Client: The target is an N-acetylmuramoyl-L-alanine amidase from Bacteroidota: MKRVWWIVAALTALAIGGTMTTIKIDNIVASLPKGKGAYKRRTLSSITGIVVHHSAADSGTPTAIANYHISRGWPGIGYHFVISPDGTVNQTNDLESISYHVGYYNTTYVGICLIGHLSKHPPTPLQMDSLRGVIKHVKSTVGKELVVKGHRDLAATECPGNMMDLKKI

The starting nanobody, numbered sequentially, is: EVKLVESGGGLVQPGGSLRLSCAASGSISEFDNVGWYRQTPGKQRDLVADISRDGRTLYGDSVKGRFTISRDNTKNTVYLQMNSLKPEDTAVYYCYGYEFPGQNYWGQGTQVTVSS

The two are predicted to dock like this:
């Protein structure tokens, strides 16, 4: 049986006003700094949800986050996606990685981090567009509906900031 | 390595109370979150209660209003006051510590049995 590889970036359409755009996801997993060891693995079918985080800082990069997590002894960055204030989307782990971002729920949740202090201001409109696109992309890749939660729904934390309105996703 | 040790489990009648304690070998002030999960055979662990370094709390829906989590940093201990206990609360209760961004610590568990 032949399998056809689709090489196209995630085809998440954001069709408003009669035009469609494809969400661009820049997969940087291979280029990010790595620590010792590897994250444990899961099947895509074990994924049941998506959790939204903020970095709680208005600056930063996926590389800076990776270096910080590695300094804590981790295999690498803990999030699966990082969304910059300009809406740039970086994929930072394969979905099959049980990476560290939400404690006990790491085994079943995909982590999306917005760069920003979202207790002090809302996410940018570009970040919200990208967040919706990444959520659609993950649901499509896993092949089922997934719950979308904030970190504070799963642990006692202020993350992802009270100005990140999950209802607008 | 921080060790977490639970105590205070046991057998109690419906409507009764228990207080669980969790002693840490290291400082609980180093955790971003500490709390309690519970597990019945064949099921995954469910959140019971979680308390942050700054005192924010989160409770599981089935225990809200009946259970109270607290911490005493000077005694290096986390408490779970369990009131109005029901047969459905029967489980192994695990103390849990979380150090951001991904370090999890678990106790060995203590059995709570609510017998009608």
């Amino acid at each position: 049986m032949k399998r056809v590889w689709w090489i196209v970036a995630a085809l998440t359409a954001l069709a408003i006003g009669g035009t469609m755009t494809t969400i661009k996801i820049d997969n940087i997993v291979a280029s990010l700094p790595k620590g010792k060891g590897a994250y444990k693995r899961r099947t895509l079918s074990s994924i049941t949800g998506i959790v939204v985080h903020h970095s709680a800082a208005d600056s930063g990069t996926p590389t800076a986050i990776a270096n910080y997590h590695i300094s804590r002894g981790w295999p690498g960055i803990g999030y699966h996606f990082v969304i910059s204030p300009d809406g740039t989307v970086n994929q930072t782990n394969d979905l099959e990685s049980i990476s560290y971002h939400v404690g006990y729920y790491n085994t079943t949740y995909v982590g999306i981090c917005l760069i920003g202090h979202l207790s002090k201001h809302p996410p940018t409109p570009l970040q919200m567009d990208s967040l919706r696109g990444v959520i659609k992309h993950v649901k499509s890749t896993v092949g089922k509906e997934l719950v979308v939660k904030g970190h504070r729904d799963l642990a006692a934390t202020e993350c992802p900031g009270n100005m990140m309105d999950l209802k607008k996703i | 390595e921080v060790k977490l040790v639970e105590s205070g489990g046991g057998l109690v009648q419906p409507g009764g109370s228990l207080r669980l304690s969790c002693a840490a070998s290291g400082s609980i002030s180093e955790f971003d979150n500490v709390g309690w999960y519970r597990q019945t055979p064949g099921k995954q662990r469910d959140l019971v209660a979680d308390i942050s370094r700054d005192g924010r709390t989160l409770y599981g829906d089935s225990v809200k209003g009946r259970f109270t989590i607290s911490r005493d940093n000077t005694k290096n201990t986390v408490y779970l006051q369990m009131n109005s206990l029901k047969p459905e609360d029967t489980a192994v209760y695990y103390c849990y510590g979380y150090e951001f961004p991904g370090q999890n610590y678990w106790g060995q568990g203590t059995q709570v049995t609510v017998s009608s």

Consultant: Every structure and change in binding here is a prediction rather than a measurement.

Client: Real talk, is p.Arg53Glu in the binder's CDR2 bad news for binding?

Consultant: No, the prediction is neutral news. Neither side chain keeps a steady hold on the target, which probably explains why reversing the charge matters so little. Binder Arg45 loses its backbone hydrogen bond to target Tyr104 at no evident cost. The starting design remains the parent sequence, the one each new mutant is built on.

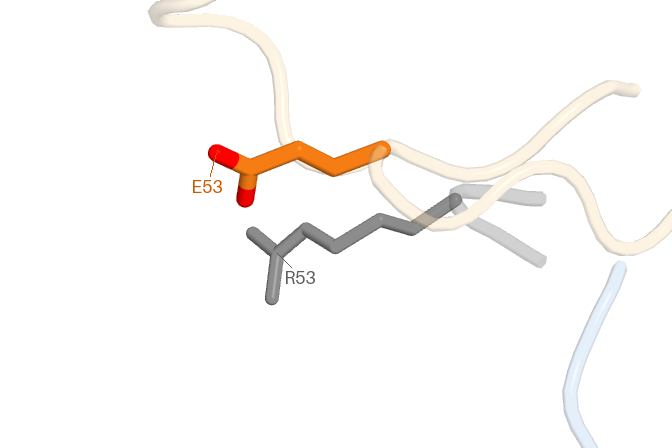
Substitution p.Arg53Glu, with the old side chain gray and the new one orange; target residues, blue in close-ups, are too distant to appear here. Each close-up shows one of several predicted models, with close polar atoms joined by dashes; the text follows the consensus of the predictions, so the two can differ.

Client: How would p.Asn33Arg in CDR1 with p.Leu58Arg in CDR2 change engagement with the target?

Consultant: They weaken predicted engagement greatly, and both are dropped. In the parent sequence, Asn33 hydrogen-bonds to the backbone of target Ala156, while Leu58 rests against target Leu154, Ala155 and Ala156. Long, charged arginines plausibly suit that small nonpolar patch poorly, but the mutant has no reliable placement, and the two effects cannot be separated.

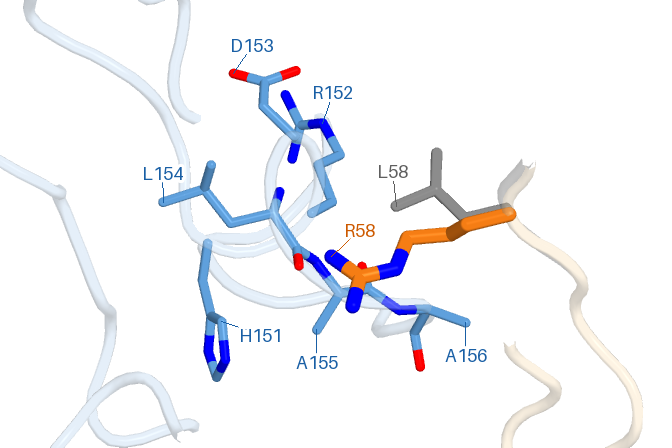
Substitution p.Leu58Arg, laid onto the earlier design's pose beside target residues His151 to Ala156.

Client: Does p.Arg56Tyr in CDR2 compromise binding relative to the parent sequence?

Consultant: No, it roughly matches it in predicted binding, so Arg56 stays. The arginine lies against target Thr157 and Glu158. Tyrosine keeps those contacts and also reaches Ala156, suggesting that a positive charge is not essential here.

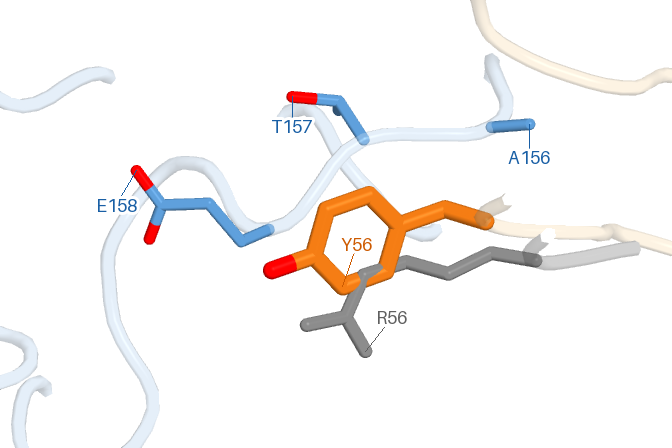
Substitution p.Arg56Tyr with target Ala156, Thr157 and Glu158.

Client: Is p.Leu58Lys on its own bad news?

Consultant: Yes, predicted binding suffers, and leucine stays. The mutant cannot be placed with confidence, so lysine's contacts are unknown. A charged tip is probably a poor replacement for leucine's hydrophobic contact with target Leu154, Ala155 and Ala156.

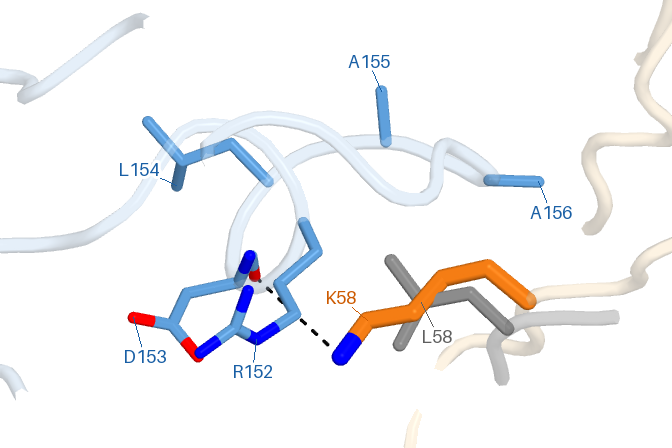
Substitution p.Leu58Lys with target residues Arg152 to Ala156.

Client: What do p.Asp32Glu in CDR1 and p.Ser52Asn in CDR2 together do to engagement?

Consultant: They strengthen predicted engagement, and this mutant becomes the parent sequence. Binder Ser52 simply sits against target Ala156, whereas asparagine also hydrogen-bonds to its backbone. Binder position 32 has no lasting contact either way, and binder Arg45 loses its contacts with target Tyr104. The longer amide reaching exposed backbone is a plausible explanation, though neither substitution is tested alone.

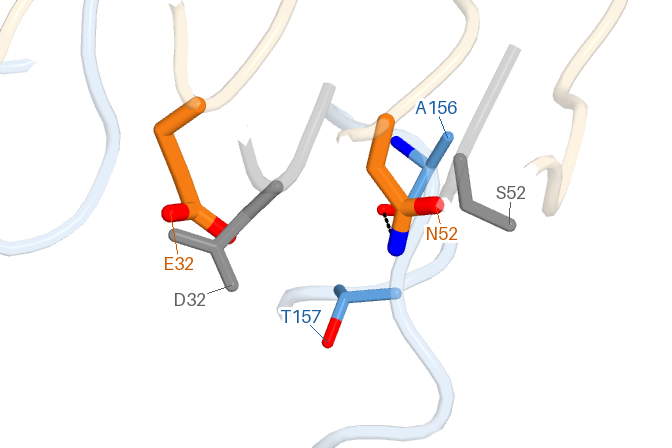
Substitutions p.Ser52Asn and p.Asp32Glu with target Ala156 and Thr157.

Client: Does p.Leu58Ile, paired with p.Gly102Asp in CDR3, compromise binding?

Consultant: No, predicted binding is about level, and neither is carried forward. Isoleucine keeps target Ala155 and Ala156 but lets go of Leu154. Binder Gly102 only grazes target Tyr100, while aspartate lies against it and forms a hydrogen bond. A loss and a gain may cancel, or both may be minor.

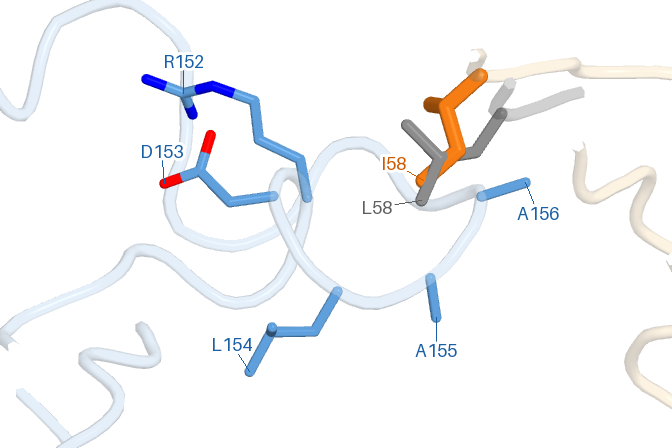
Substitution p.Leu58Ile with target residues Arg152 to Ala156.

Client: Is p.Leu58Asn with p.Pro101Val in CDR3 bad news?

Consultant: Yes, predicted binding suffers badly, and the parent sequence stands. Binder Pro101 touches target Trp74 and makes a backbone hydrogen bond to it, while Leu58 covers its nonpolar patch. No dependable pose emerges for the mutant. Polar asparagine may suit that patch poorly, but valine could contribute too.

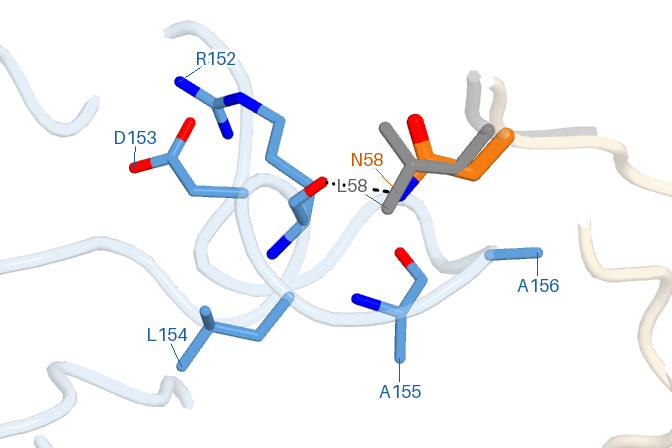
Substitution p.Leu58Asn with target residues Arg152 to Ala156.

Client: How would p.Leu58Ser alone change engagement?

Consultant: It weakens modelled engagement sharply and is discarded. The mutant's placement is uncertain, but serine is probably too short and polar to cover target Leu154, Ala155 and Ala156 as leucine does.

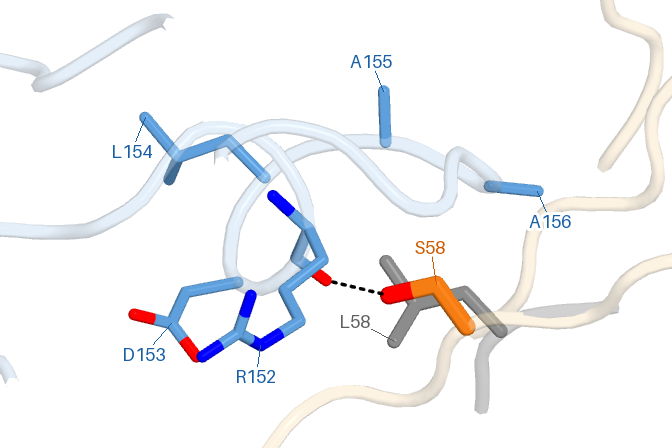
Substitution p.Leu58Ser with target residues Arg152 to Ala156.

Client: Does p.Leu58Phe compromise binding?

Consultant: Yes, it is predicted to compromise it severely, so leucine stays. No trustworthy pose shows what replaces leucine's contacts. Since phenylalanine is also hydrophobic, the patch around target Ala155 seems to select for shape as well, accepting a branched aliphatic side chain but not a bulky ring.

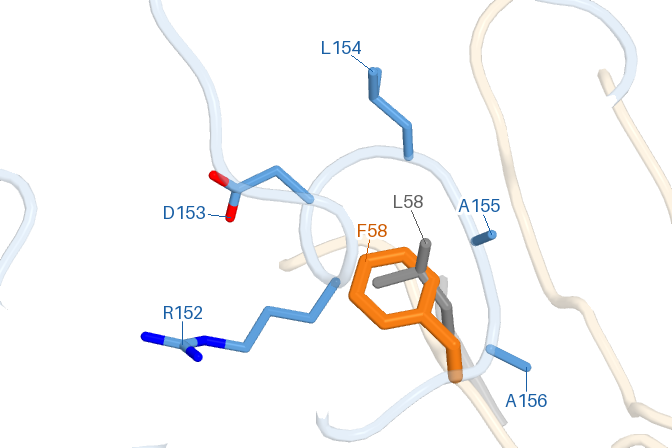
Substitution p.Leu58Phe with target residues Arg152 to Ala156.

Client: Is p.Pro101Phe bad news for binding?

Consultant: No, good news: predicted binding rises, giving a new parent sequence. Where proline meets target Trp74, phenylalanine lies against target His101 and His151 and forms a backbone-to-backbone hydrogen bond with His101. Binder Glu99 also gains a salt bridge to target Arg72, and binder Phe100 meets target Tyr68. The ring probably suits the histidines, and removing proline frees a backbone NH and may let the loop resettle.

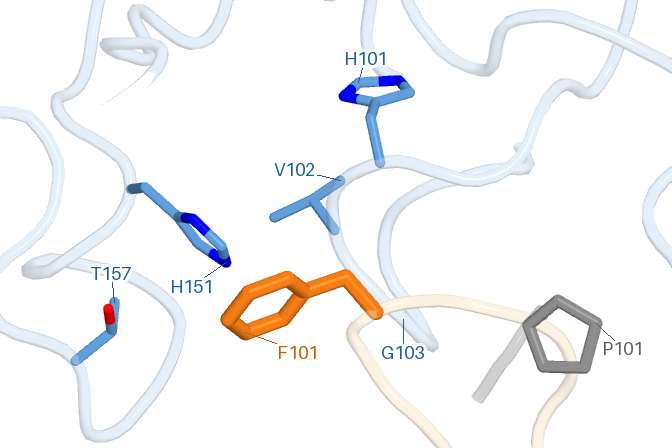
Substitution p.Pro101Phe, with the old binder laid onto the new pose, beside target His101, Val102, Gly103, His151 and Thr157.

Client: How would p.Asn33Arg with p.Tyr98Phe in CDR3 change engagement?

Consultant: They weaken predicted engagement greatly, and neither is kept. In the parent sequence, Asn33 bonds to the backbone of target Ala156 and Tyr98 rests on target Gly103; the mutant has no reliable pose. Both mutants carrying Arg33 fare very poorly, which casts suspicion on it without isolating it.

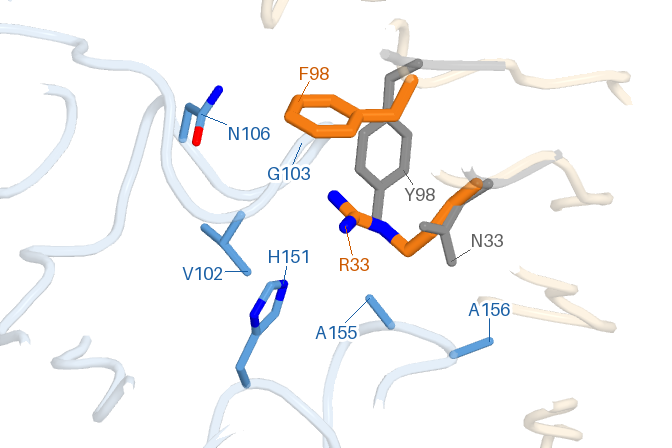
Substitutions p.Asn33Arg and p.Tyr98Phe with target Val102, Gly103, Asn106, His151, Ala155 and Ala156.

Client: Does p.Gln103Pro in CDR3 compromise binding?

Consultant: No, it is predicted to match the parent sequence, which stays as it is. Glutamine and proline both lie against target Tyr100. Binder Phe101 loses its backbone hydrogen bond with target His101, with little net effect.

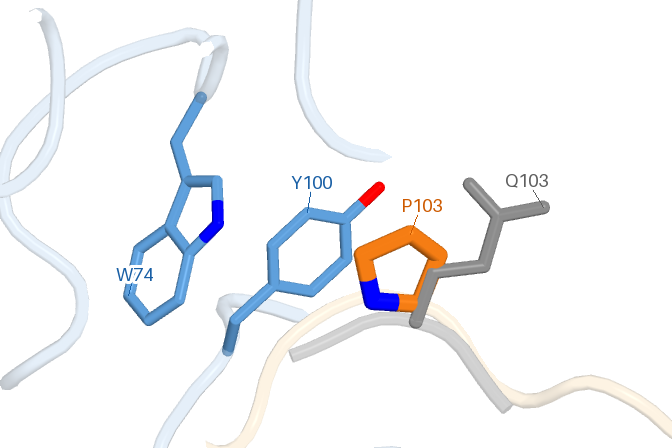
Substitution p.Gln103Pro with target Trp74 and Tyr100.

Client: Real talk, is p.Tyr98Asp bad news?

Consultant: No, very good news: predicted binding rises greatly, and Asp98 joins the parent sequence. Its own contacts don't explain this, since it only brushes target Gly103, where tyrosine rests. However, binder Phe101 gains contact with target Val102 and backbone hydrogen bonds to target Gly103 and Asn106, while binder Glu99 loses its salt bridge to target Arg72. Removing the bulky ring may let CDR3 settle closer to the target loop.

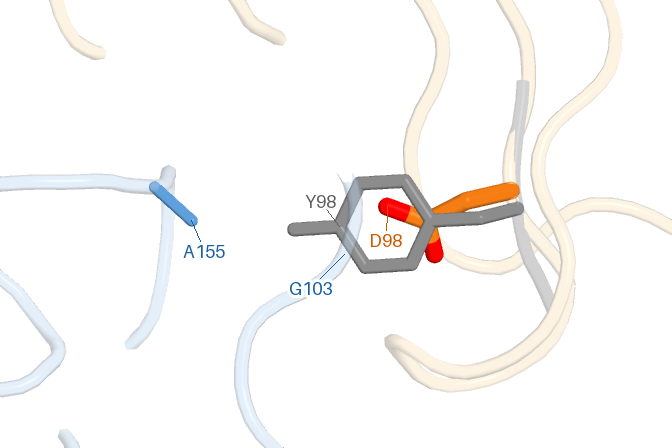
Substitution p.Tyr98Asp with target Gly103 and Ala155.

Client: How would p.Phe101Tyr change engagement?

Consultant: It leaves predicted engagement about the same, so phenylalanine stays. Tyrosine still lies against target His101, Val102 and His151 and keeps the backbone bonds to Gly103 and Asn106. It loses those to His101 and Val102, along with contact with Ala155 and Thr157. At target Tyr104, binder Asn104 gains a hydrogen bond to the backbone while binder Arg45 stops packing. Either ring seems to fit.

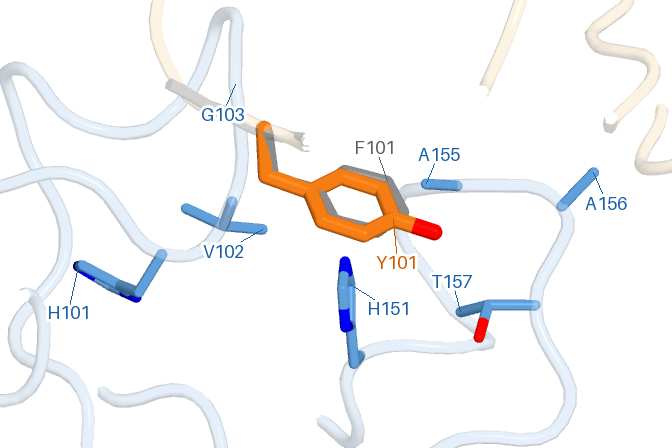
Substitution p.Phe101Tyr with target residues including His101, Val102, Gly103 and His151.

Client: Does p.Gln103Pro compromise binding in the present parent sequence?

Consultant: No, it's a predicted improvement, and it is carried forward. Glutamine now scarcely reaches target Tyr100, whereas proline sits against both Tyr100 and Trp74. Binder Tyr96 also gains packing against target Tyr104. The only difference from the earlier neutral result is binder Asp98, which may position the loop so that proline's rigid ring meets both aromatics.

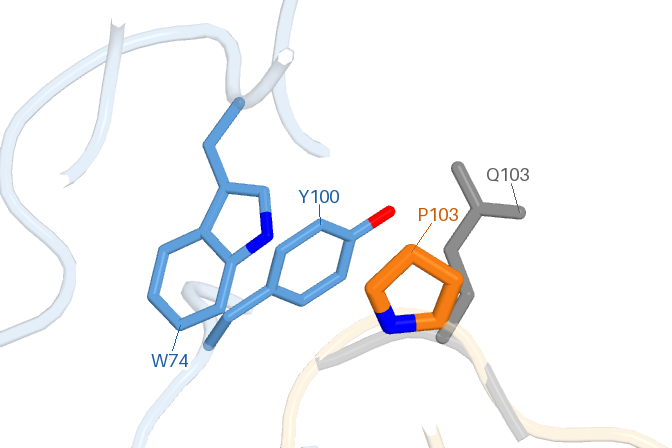
Substitution p.Gln103Pro beside target Trp74 and Tyr100.

Client: Is p.Phe101Lys bad news?

Consultant: Yes, predicted binding suffers heavily, and phenylalanine stays. Lysine merely grazes target Trp74. It gives up the ring's contacts with target His101, Val102, His151 and Ala155, and the backbone bonds to His101, Val102, Gly103 and Asn106. Binder Tyr96 also loses its hold on target Tyr104. A flexible, charged chain apparently cannot anchor the loop as an aromatic ring does.

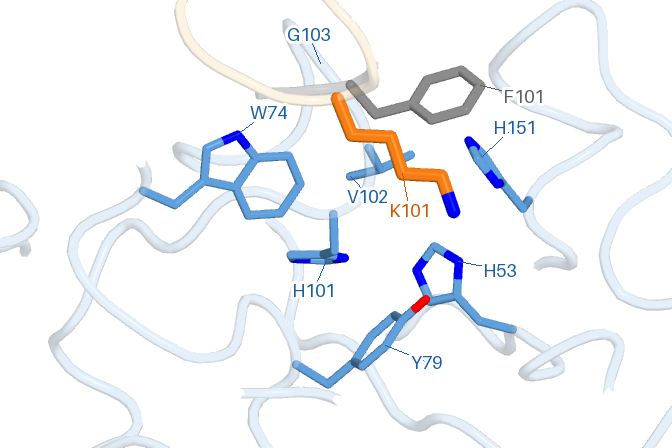
Substitution p.Phe101Lys with target residues including Trp74, His101, Val102, Gly103 and His151.

Client: Which design comes out best overall?

Consultant: The one carrying p.Asp32Glu, p.Ser52Asn, p.Tyr98Asp, p.Pro101Phe and p.Gln103Pro. It is predicted to bind far better than the start, with a confidently modelled interface: EVKLVESGGGLVQPGGSLRLSCAASGSISEFENVGWYRQTPGKQRDLVADINRDGRTLYGDSVKGRFTISRDNTKNTVYLQMNSLKPEDTAVYYCYGDEFFGPNYWGQGTQVTVSS

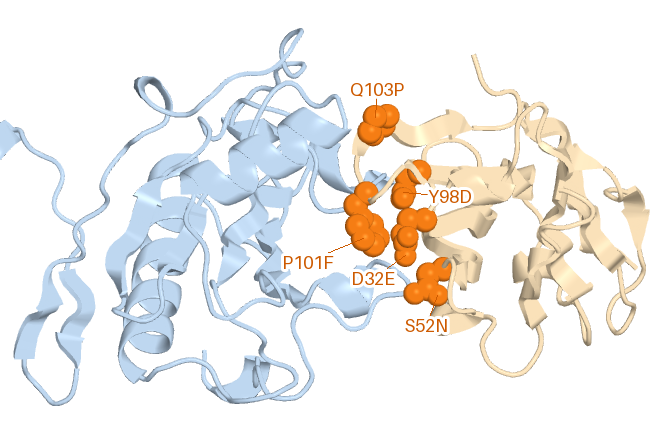
The whole final complex, with the target pale blue, the binder pale orange and side chains that differ from the start as orange spheres.

Client: So what does this target want from a binder?

Consultant: In CDR3, the predictions favor phenylalanine or tyrosine at 101, with the ring against target His101 and His151 and the backbone bonded to the loop around target Gly103. They favor aspartate over tyrosine at binder position 98 and, with that in place, proline at 103 against target Trp74 and Tyr100.

Around target Ala156, they favor short polar side chains that hydrogen-bond to its backbone, namely binder Asn33, Asp50 and Asn52, with Leu58 covering the adjoining nonpolar patch. Binder Tyr37, Arg45, Tyr96 and Trp106 surround target Tyr104, though no substitution tests them. Binder positions 53 and 56 tolerate the changes tried.

The predictions argue against lysine at binder position 101 and against charged, small polar or aromatic side chains at 58, where only isoleucine, in a paired mutant, appears tolerated. With less certainty, they also disfavor arginine at 33.